# Nanobody mutations against glutathione peroxidase, trial by trial

The target is glutathione peroxidase from Nitrobacteraceae (the chain shown may be a single domain of it), and the binder is a nanobody. Residues are numbered sequentially along each chain.

Target sequence: MTETIENPPLPDRLSVDPRSPYYNEAVLQRDVGIRFKGAEKSNVEEYCVSEGWVRVPAGAAKDRHGNPLLIKLSGEVEPYYRD

Starting nanobody: QVQLVESGGGLVQPGGSLRLSCAASGSSRRFDIMGWYRQAPGEQRESVASMDSHGNEDYADSVKGRFTISRDNAKNTVALQMNSLKPEDTAVYYCHAELKFGGFAAQYWGQGTQVTVSS

In silico complex, binder last:
């Protein structure tokens, strides 16, 4: 018989970038939602709860190396499991 | 790892046509969104056309009826058929793709291909 496993605590910091030390594929597959300043936030590339920010693309702009330009938005971050 | 490679840009007279193509590699997942953006000198990059994984298309008002986006289910490719081209369509065109993970999204961009519409 398979038992239900409780949801583990979400990481303080989580990134979709596989090169990041904060990448965690198993957690990312859990349909993690993000509330930012009390509202649902989408298109997040990274969050940090303890430092209070999310990192999102700044539109389609690229830096001098051709990478998307990312900006940090400061505020209260609340990740949660949506599944 | 994920790479997007555009082709099909060039110089064309007003009223002409071009077909842009973008081949994606390095992802085992089907992209949730593929599309095209463009940027003219001194302007911000703007969305031109996109298609989600359900086939829903979205176009900038300035290109509706002239441009058609399509995706190839077998090859992770996206194409843009550009008809009735105008000088204001002159820009670098970028392929765009997105993978979604709940509230997260990973964005991918090509290097761009120049489209010039001039007589």
């Amino acid at each position: 018989m398979t038992e239900t496993i409780e949801n583990p605590p979400l990481p303080d910091r989580l990134s979709v970038d596989p090169r990041s030390p904060y990448y965690n594929e198993a957690v990312l597959q859990r349909d993690v939602g993000i509330r930012f300043k009390g509202a649902e936030k989408s298109n997040v590339e990274e969050y940090c709860v303890s430092e209070g920010w999310v990192r999102v693309p700044a539109g389609a702009a690229k830096d001098r190396h051709g990478n998307p330009l990312l900006i940090k938005l400061s505020g209260e971050v609340e990740p949660y499991y949506r599944d | 790892q994920v790479q997007l490679v555009e082709s099909g840009g060039g110089l064309v007279q007003p009223g002409g046509s071009l077909r842009l193509s973008c081949a994606a590699s390095g992802s085992s997942r089907r992209f949730d969104i593929m599309g095209w953006y463009r940027q003219a000198p001194g302007e911000q990059r703007e969305s031109v056309a996109s298609m989600d994984s359900h086939g829903n298309e979205d176009y900038a008002d300035s290109v509706k009826g002239r441009f058609t986006i399509s995706r190839d289910n077998a090859k992770n490719t996206v194409a843009l058929q550009m008809n009735s081209l105008k000088p204001e369509d002159t820009a670098v065109y970028y392929c765009h793709a997105e993978l979604k993970f709940g509230g997260f999204a990973a964005q991918y961009w090509g290097q761009g291909t120049q489209v010039t519409v001039s007589s």

Every structure and every effect below comes from a structure prediction model's view of the interface, and none of it has been confirmed by experiment.

## Trial 1: A105Y + Q107L

Both mutations sit in CDR3 of the starting nanobody. Ala105 packs against the target's Asn43 and pairs backbone to backbone with its Val44. Gln107 makes only slight contact with the target's Glu45.

Assuming the binder acquires A105Y + Q107L, the complex with the target is predicted to be less stable. The model can't place either new side chain with confidence, so there are no new contacts to read. One possible reason is that leucine gives up glutamine's polarity beside a charged residue, but the pair can't be split here. The starting design remains the running best.

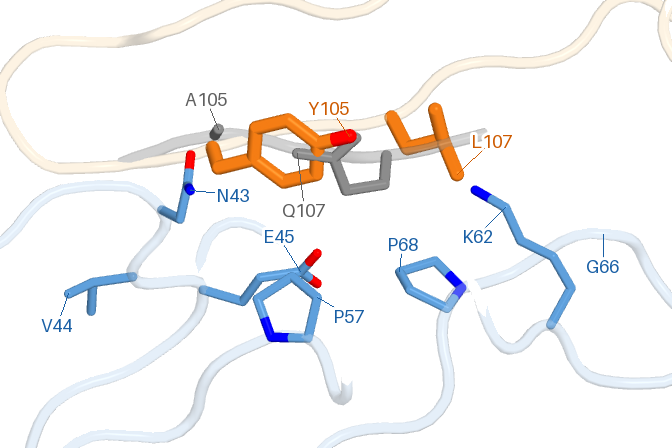
Close-up of A105Y + Q107L near the target's Asn43, Val44 and Glu45, with the old side chains in gray, the new ones in orange and the target's residues in blue. Each close-up shows one of several predicted models, with close polar atoms joined by dashes; only those that persist from model to model count as bonds in the text.

## Trial 2: G102S + F104R

Gly102 makes a backbone hydrogen bond to the target's Arg82. Phe104 is buried against the target's Leu14, Val16, Leu28, Val32, Ile34, Val44, Glu45 and Tyr47.

If G102S + F104R goes ahead, the running best is predicted to be much the better binder of the target. The variant gets no trustworthy pose. Arginine probably suits this site badly, since it brings a charge into a mostly apolar pocket, though G102S may share the blame. The starting design stays in place.

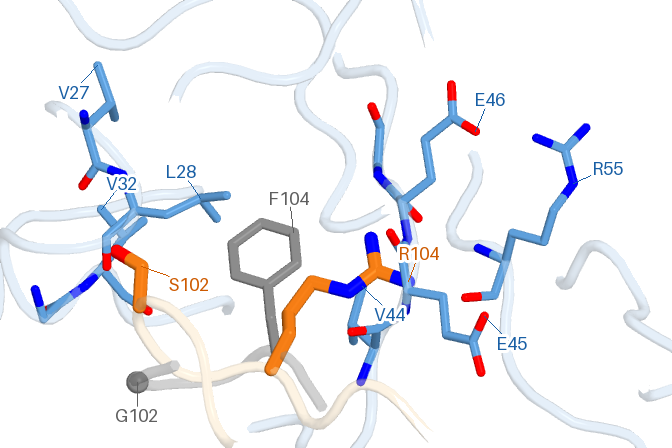
Close-up of G102S + F104R, laid onto the earlier design's pose, near the target's Leu28, Val32, Val44 and Tyr47.

## Trial 3: A105Y

This is the position 105 mutation from the first trial, now without Q107L. Ala105 still packs on the target's Asn43 and shares a backbone pairing with Val44.

Predicted binding affinity following A105Y turns out lower. The new tyrosine isn't confidently positioned, so the contacts don't explain the drop. Tyrosine is much larger than alanine, and the loop around it may not have room as it stands. The running best is unchanged.

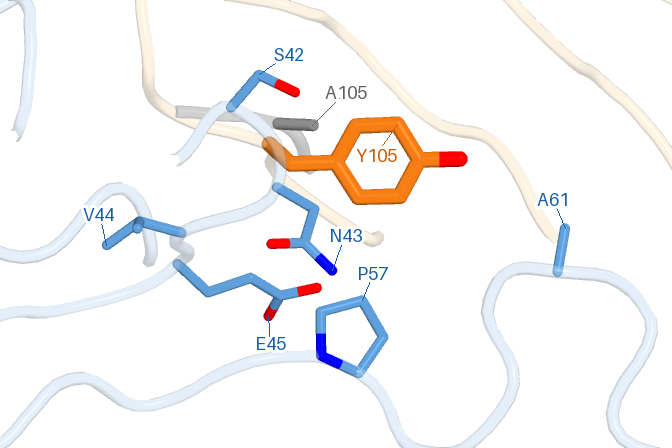
Close-up of A105Y near the target's Ser42, Asn43 and Val44.

## Trial 4: G102P + G103Q

Two neighboring glycines change together. Gly102 has its backbone hydrogen bond to the target's Arg82, and Gly103 pairs through its backbone with the target's Val32, Asn43 and Val44.

Assuming the binder acquires G102P + G103Q, the complex with the target is predicted to be far less stable. No reliable pose comes back. Both glycines work through their backbones, so the added bulk may disturb that arrangement. Which replacement does more harm is unknown. The starting design carries on.

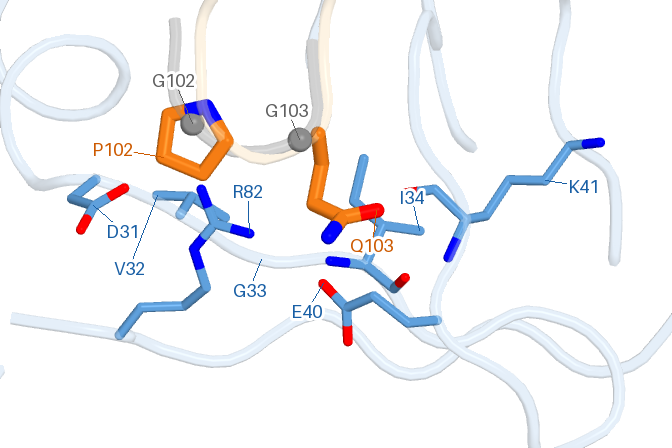
Close-up of G102P + G103Q, laid onto the earlier design's pose, near the target's Asp31, Val32, Ile34 and Arg82.

## Trial 5: F101L + F104Y

Phe101 lightly touches the target's Val16, Leu28 and Val32. Phe104 fills the pocket described in trial 2.

If F101L + F104Y goes ahead, the running best is predicted to be the better binder of the target by a wide margin. The model is unsure where the new side chains go. Leucine loses an aromatic ring at 101, while tyrosine adds a polar hydroxyl in a largely apolar pocket. Either could matter, and the trial doesn't separate them. The starting design is kept.

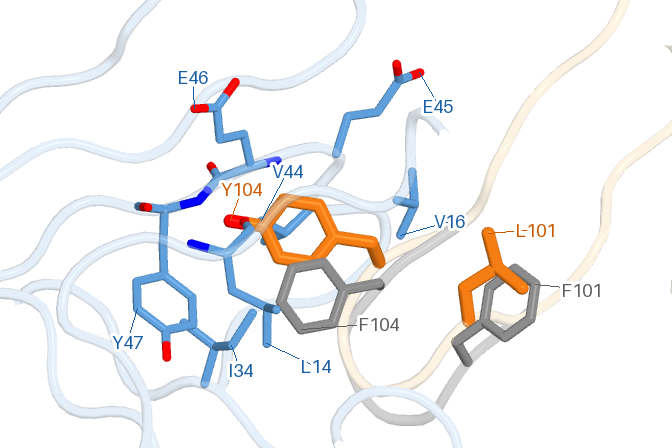
Close-up of F101L + F104Y, laid onto the earlier design's pose, near the target's Leu14, Val16, Ile34, Val44 and Tyr47.

## Trial 6: G103N + Q107H

Gly103 pairs through its backbone with the target's Val32, Asn43 and Val44, and has no side chain to offer. Gln107 only grazes the target's Glu45.

Predicted binding affinity following G103N + Q107H turns out higher. Asn103 keeps all the backbone pairing. It also packs on the target's Gly33, Ile34, Glu40 and Lys41, and hydrogen-bonds to Glu40, Ser42 and the backbone of Ile34. His107 packs on Asn43 and hydrogen-bonds to it. Two polar side chains meeting polar partners is a likely reason, with the credit shared. Both mutations carry forward in the new running best.

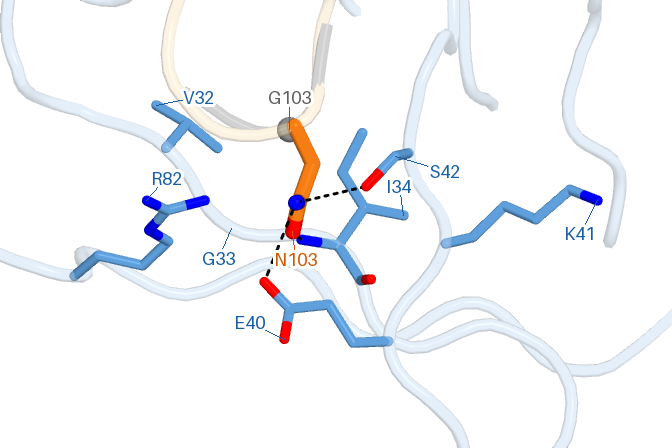
Close-up of G103N near the target's Val32, Gly33, Ile34, Glu40, Lys41 and Ser42.

## Trial 7: G102M

In the current design, Gly102 sits lightly against the target's Asp31, Val32 and Arg82.

Assuming the binder acquires G102M, the complex with the target is predicted to be far less stable. The pose can't be trusted in detail. As the only change, G102M owns this result. The likely problem is size, with a long side chain placed where there was none. The running best keeps Gly102.

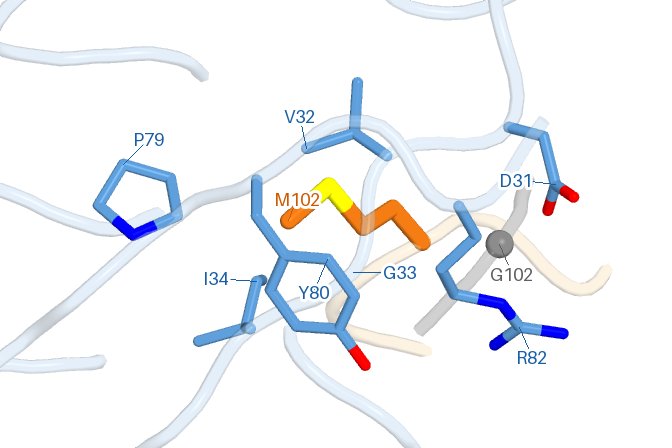
Close-up of G102M, laid onto the earlier design's pose, near the target's Asp31, Val32 and Arg82.

## Trial 8: F101P

Phe101 now packs on the target's Leu28.

If F101P goes ahead, the running best is predicted to be much the better binder of the target. No dependable contacts are modelled for the proline. It is smaller than phenylalanine and has no aromatic ring, so it probably covers Leu28 less well. Phe101 stays.

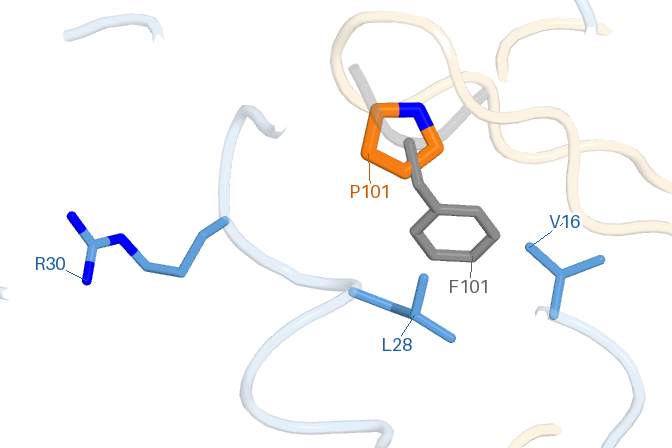
Close-up of F101P near the target's Val16, Leu28 and Arg30.

## Trial 9: G102M + F104L

Gly102 lies lightly against the target's Asp31, Val32 and Arg82, while Phe104 still fills the pocket around Leu14, Val16, Ile34 and Val44.

Predicted binding affinity following G102M + F104L turns out far lower, again without a settled pose. G102M gives a large drop by itself in trial 7, so it may account for this one too. That leaves leucine at 104 unjudged. The running best is unchanged.

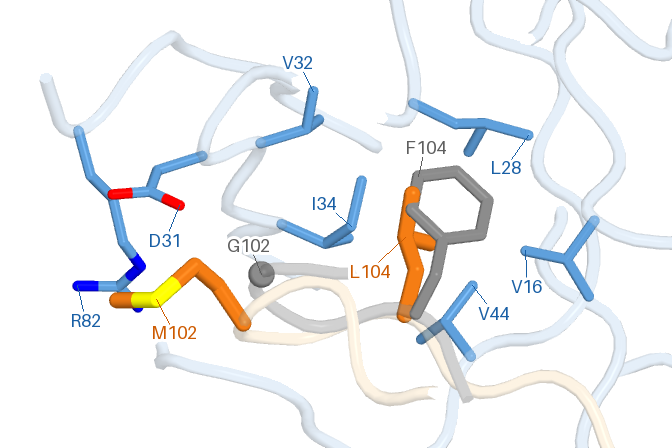
Close-up of G102M + F104L near the target's Val16, Leu28, Val32, Ile34 and Val44.

## Trial 10: F101S + N103L

Phe101 packs on the target's Leu28. Asn103 holds its backbone pairing and its side-chain hydrogen bonds to Glu40, Ser42 and the backbone of Ile34.

Assuming the binder acquires F101S + N103L, the complex with the target is predicted to be far less stable. The model commits to no clear placement. Serine is small and polar beside Leu28, and leucine's side chain can't hydrogen-bond, so both swaps seem mismatched to their surroundings. The running best holds.

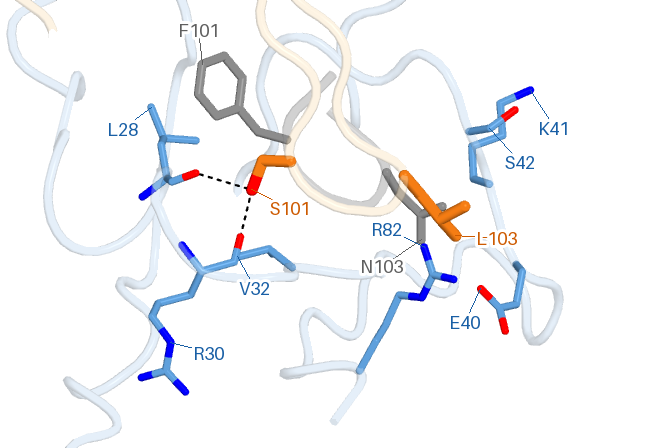
Close-up of F101S + N103L near the target's Leu28, Val32, Glu40, Lys41 and Ser42.

## Trial 11: G102R + N103Y

The mutations replace Gly102, with its light contacts to the target's Asp31, Val32 and Arg82, and Asn103, with its hydrogen bonds to Glu40, Ser42 and Ile34.

If G102R + N103Y goes ahead, the running best is predicted to be the better binder of the target by a large margin. Neither new residue is placed with confidence. Both are bulkier than what they replace, which may be the trouble, but their effects can't be told apart. The running best is kept.

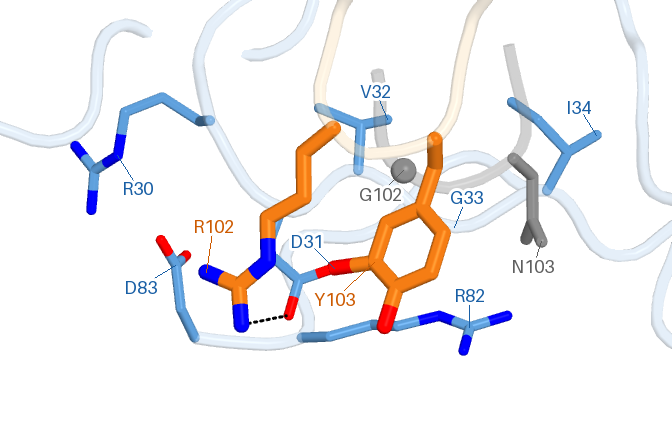
Close-up of G102R + N103Y near the target's Asp31, Val32, Gly33, Ile34 and Arg82.

## Trial 12: F101L + G102A

Phe101 packs on the target's Leu28, next to Gly102 and its light contacts with Asp31, Val32 and Arg82.

Predicted binding affinity following F101L + G102A turns out far lower, with no firm pose to inspect. These are mild changes: leucine stays apolar but loses the ring, and alanine adds only a methyl group. Position 101 may need the aromatic ring, position 102 may tolerate no side chain, or both. The running best stands.

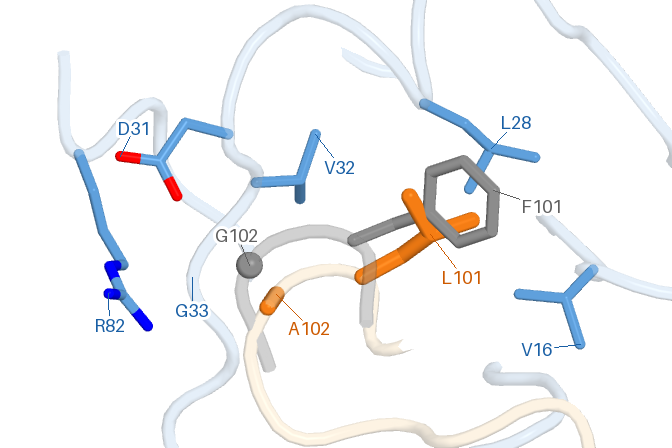
Close-up of F101L + G102A, laid onto the earlier design's pose, near the target's Val16, Leu28, Asp31, Val32 and Arg82.

## Trial 13: F101Y + F104M

Phe101 packs on the target's Leu28. Phe104 packs on Leu14, Val16, Leu28, Val32, Ile34, Val44, Glu45 and Tyr47.

Assuming the binder acquires F101Y + F104M, the complex with the target is predicted to be more stable. Tyr101 packs on both Val16 and Leu28. Met104 keeps most of the pocket, losing Leu28 and Glu45 but reaching Glu46. There are costs: Ala105 no longer packs on Asn43, and the nanobody's Arg45 comes near the target's Lys62, a like charge. Tyrosine keeps the aromatic ring and methionine stays apolar, which probably helps, though neither can claim the gain alone. Both join the running best.

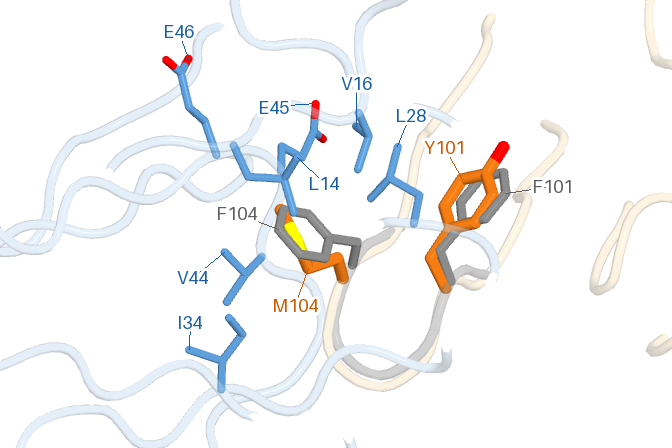
Close-up of F101Y + F104M near the target's Leu14, Val16, Leu28, Ile34 and Val44.

## Trial 14: Y101N + A106V

Tyr101 packs on the target's Val16 and Leu28, and Ala106 packs on Val16 as well.

If Y101N + A106V goes ahead, the running best is predicted to be much the better binder of the target. The modelled pose is too uncertain to read. Asparagine swaps an aromatic ring for a small polar group beside apolar residues, a plausible cause, but A106V isn't tested separately. The running best is retained.

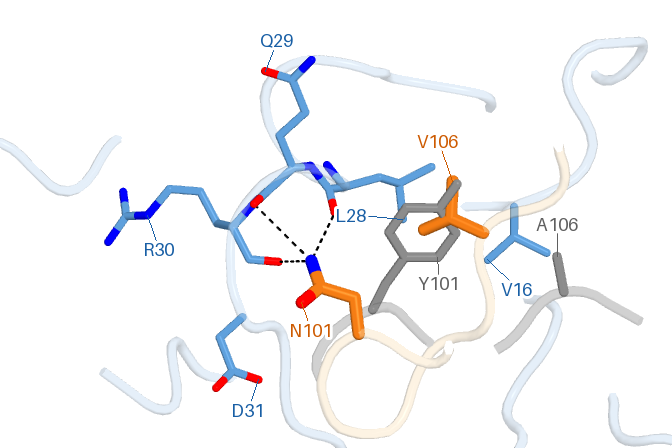
Close-up of Y101N + A106V near the target's Val16, Leu28 and Gln29.

## Trial 15: G102Q + M104F

Gly102 has its light contacts with the target's Asp31, Val32 and Arg82. Met104 sits in the apolar pocket, and M104F returns that position to its original residue.

Predicted binding affinity following G102Q + M104F turns out far lower, and the pose is unreliable. Phenylalanine works at 104 in earlier running bests, so the bulk added at 102 is the likelier cause, though this isn't isolated. The running best keeps Gly102 and Met104.

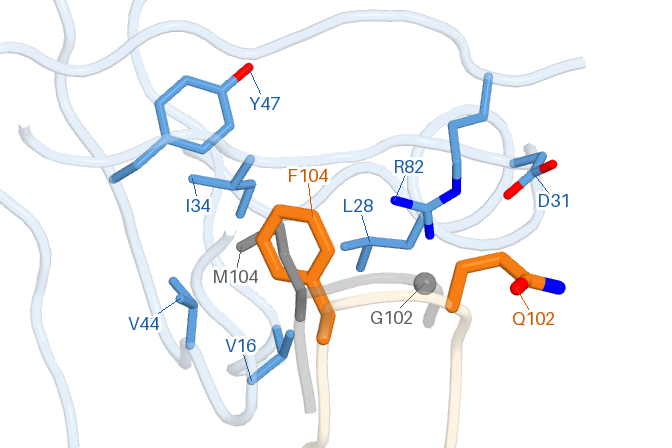
Close-up of G102Q + M104F near the target's Val16, Leu28, Ile34, Val44 and Arg82.

## Trial 16: Y101L + G102D

Tyr101 packs on the target's Val16 and Leu28, and Gly102 lightly touches Asp31, Val32 and Arg82.

Assuming the binder acquires Y101L + G102D, the complex with the target is predicted to be far less stable. Neither side chain gets a confident position. Leucine again lacks the aromatic ring, and aspartate adds a side chain where glycine has none. The two effects remain tangled. No change to the running best.

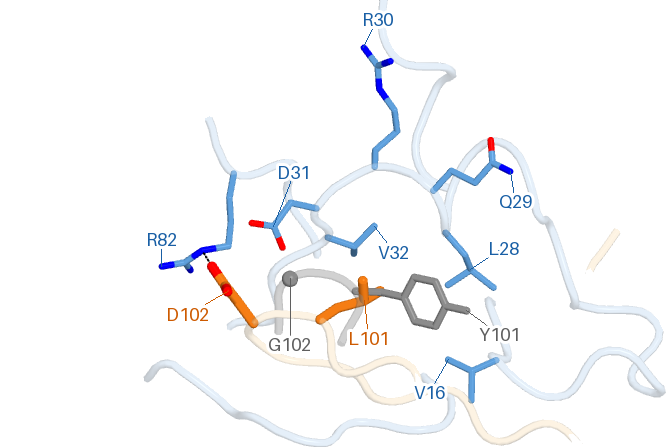
Close-up of Y101L + G102D near the target's Val16, Leu28, Asp31, Val32 and Arg82.

## Trial 17: A105I + A106G

Ala105 pairs through its backbone with the target's Val44, and Ala106 packs on Val16.

If A105I + A106G goes ahead, the running best is predicted to be the better binder of the target. This time the contacts are readable. Ile105 keeps the pairing and packs on Asn43, while Gly106 only skims Val16. Elsewhere Tyr101 gains backbone pairing with Val32, Asn103 packs on Ser42 and Met104 on Leu28. Most of these changes look favorable, so the contacts don't really explain the result. The weaker hold on Val16 is one candidate. The running best stays.

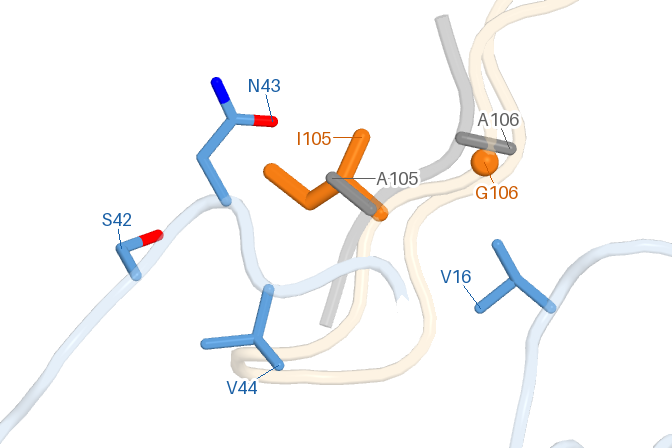
Close-up of A105I + A106G near the target's Val16, Ser42, Asn43 and Val44.

## Trial 18: A105Y

The mutation from trial 3 is tried on the current background, which has Tyr101, Asn103, Met104 and His107. Ala105 pairs with the target's Val44 through its backbone.

Predicted binding affinity following A105Y turns out higher. Tyr105 keeps that pairing and packs on Asn43. Tyr101 gains backbone pairing with Val32, Asn103 a hydrogen bond to Ser42, and Met104 packing on Leu28, while His107 stops packing on Asn43. The larger side chain probably covers Asn43 better, and the changed neighbors may be what lets it fit. A105Y joins the running best.

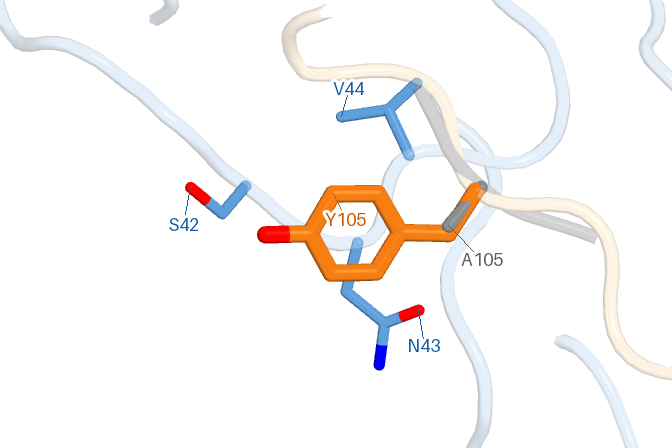
Close-up of A105Y near the target's Ser42, Asn43 and Val44.

## The overall best

The design from trial 18 is the overall best, carrying F101Y + G103N + F104M + A105Y + Q107H. It is predicted to bind far better than the start, and its modelled interface is moderately confident.

Final nanobody: QVQLVESGGGLVQPGGSLRLSCAASGSSRRFDIMGWYRQAPGEQRESVASMDSHGNEDYADSVKGRFTISRDNAKNTVALQMNSLKPEDTAVYYCHAELKYGNMYAHYWGQGTQVTVSS

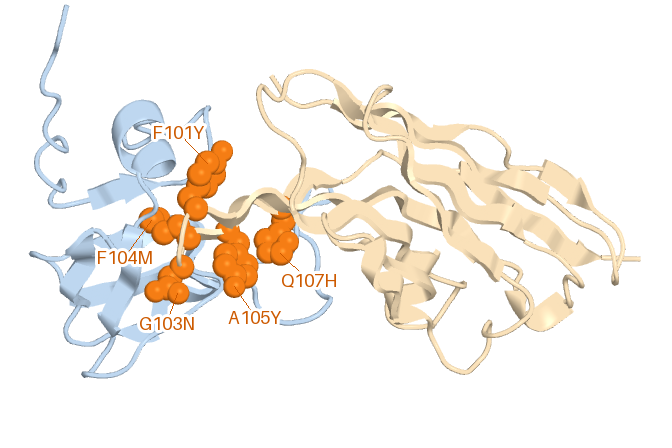
The whole final complex, with the target in pale blue, the nanobody in pale orange and the side chains that differ from the start as orange spheres.

## What this target wants from a binder

The predictions favor a CDR3 that pairs with the target through its backbone at Val32, Asn43 and Val44, and sends an apolar side chain into the pocket lined by Leu14, Val16, Val32, Ile34, Val44 and Tyr47. Position 104 fills that pocket. Methionine and phenylalanine both serve there, while arginine, tyrosine and leucine appear only in losing pairs.

Position 102 is best left as glycine. Every replacement coincides with a large predicted drop, although only methionine is tested alone. Position 101 favors an aromatic residue over Leu28. Proline fails alone, and leucine, serine and asparagine fail in company.

At 103, a small polar side chain looks best: asparagine reaches Glu40, Ser42 and the backbone of Ile34, whereas glutamine, leucine and tyrosine sit in failed pairs. Histidine at 107 can hydrogen-bond to Asn43, but it shares its credit with Asn103.

Position 105 teaches caution. The same tyrosine is predicted to hurt the starting design and help the later one, so a rejected mutation can merit another try once its neighbors change. Alanine at 106 is the safe choice against Val16, since valine and glycine both come in losing pairs. The things to avoid are bulk at 102, charge in the 104 pocket and the loss of the ring at 101.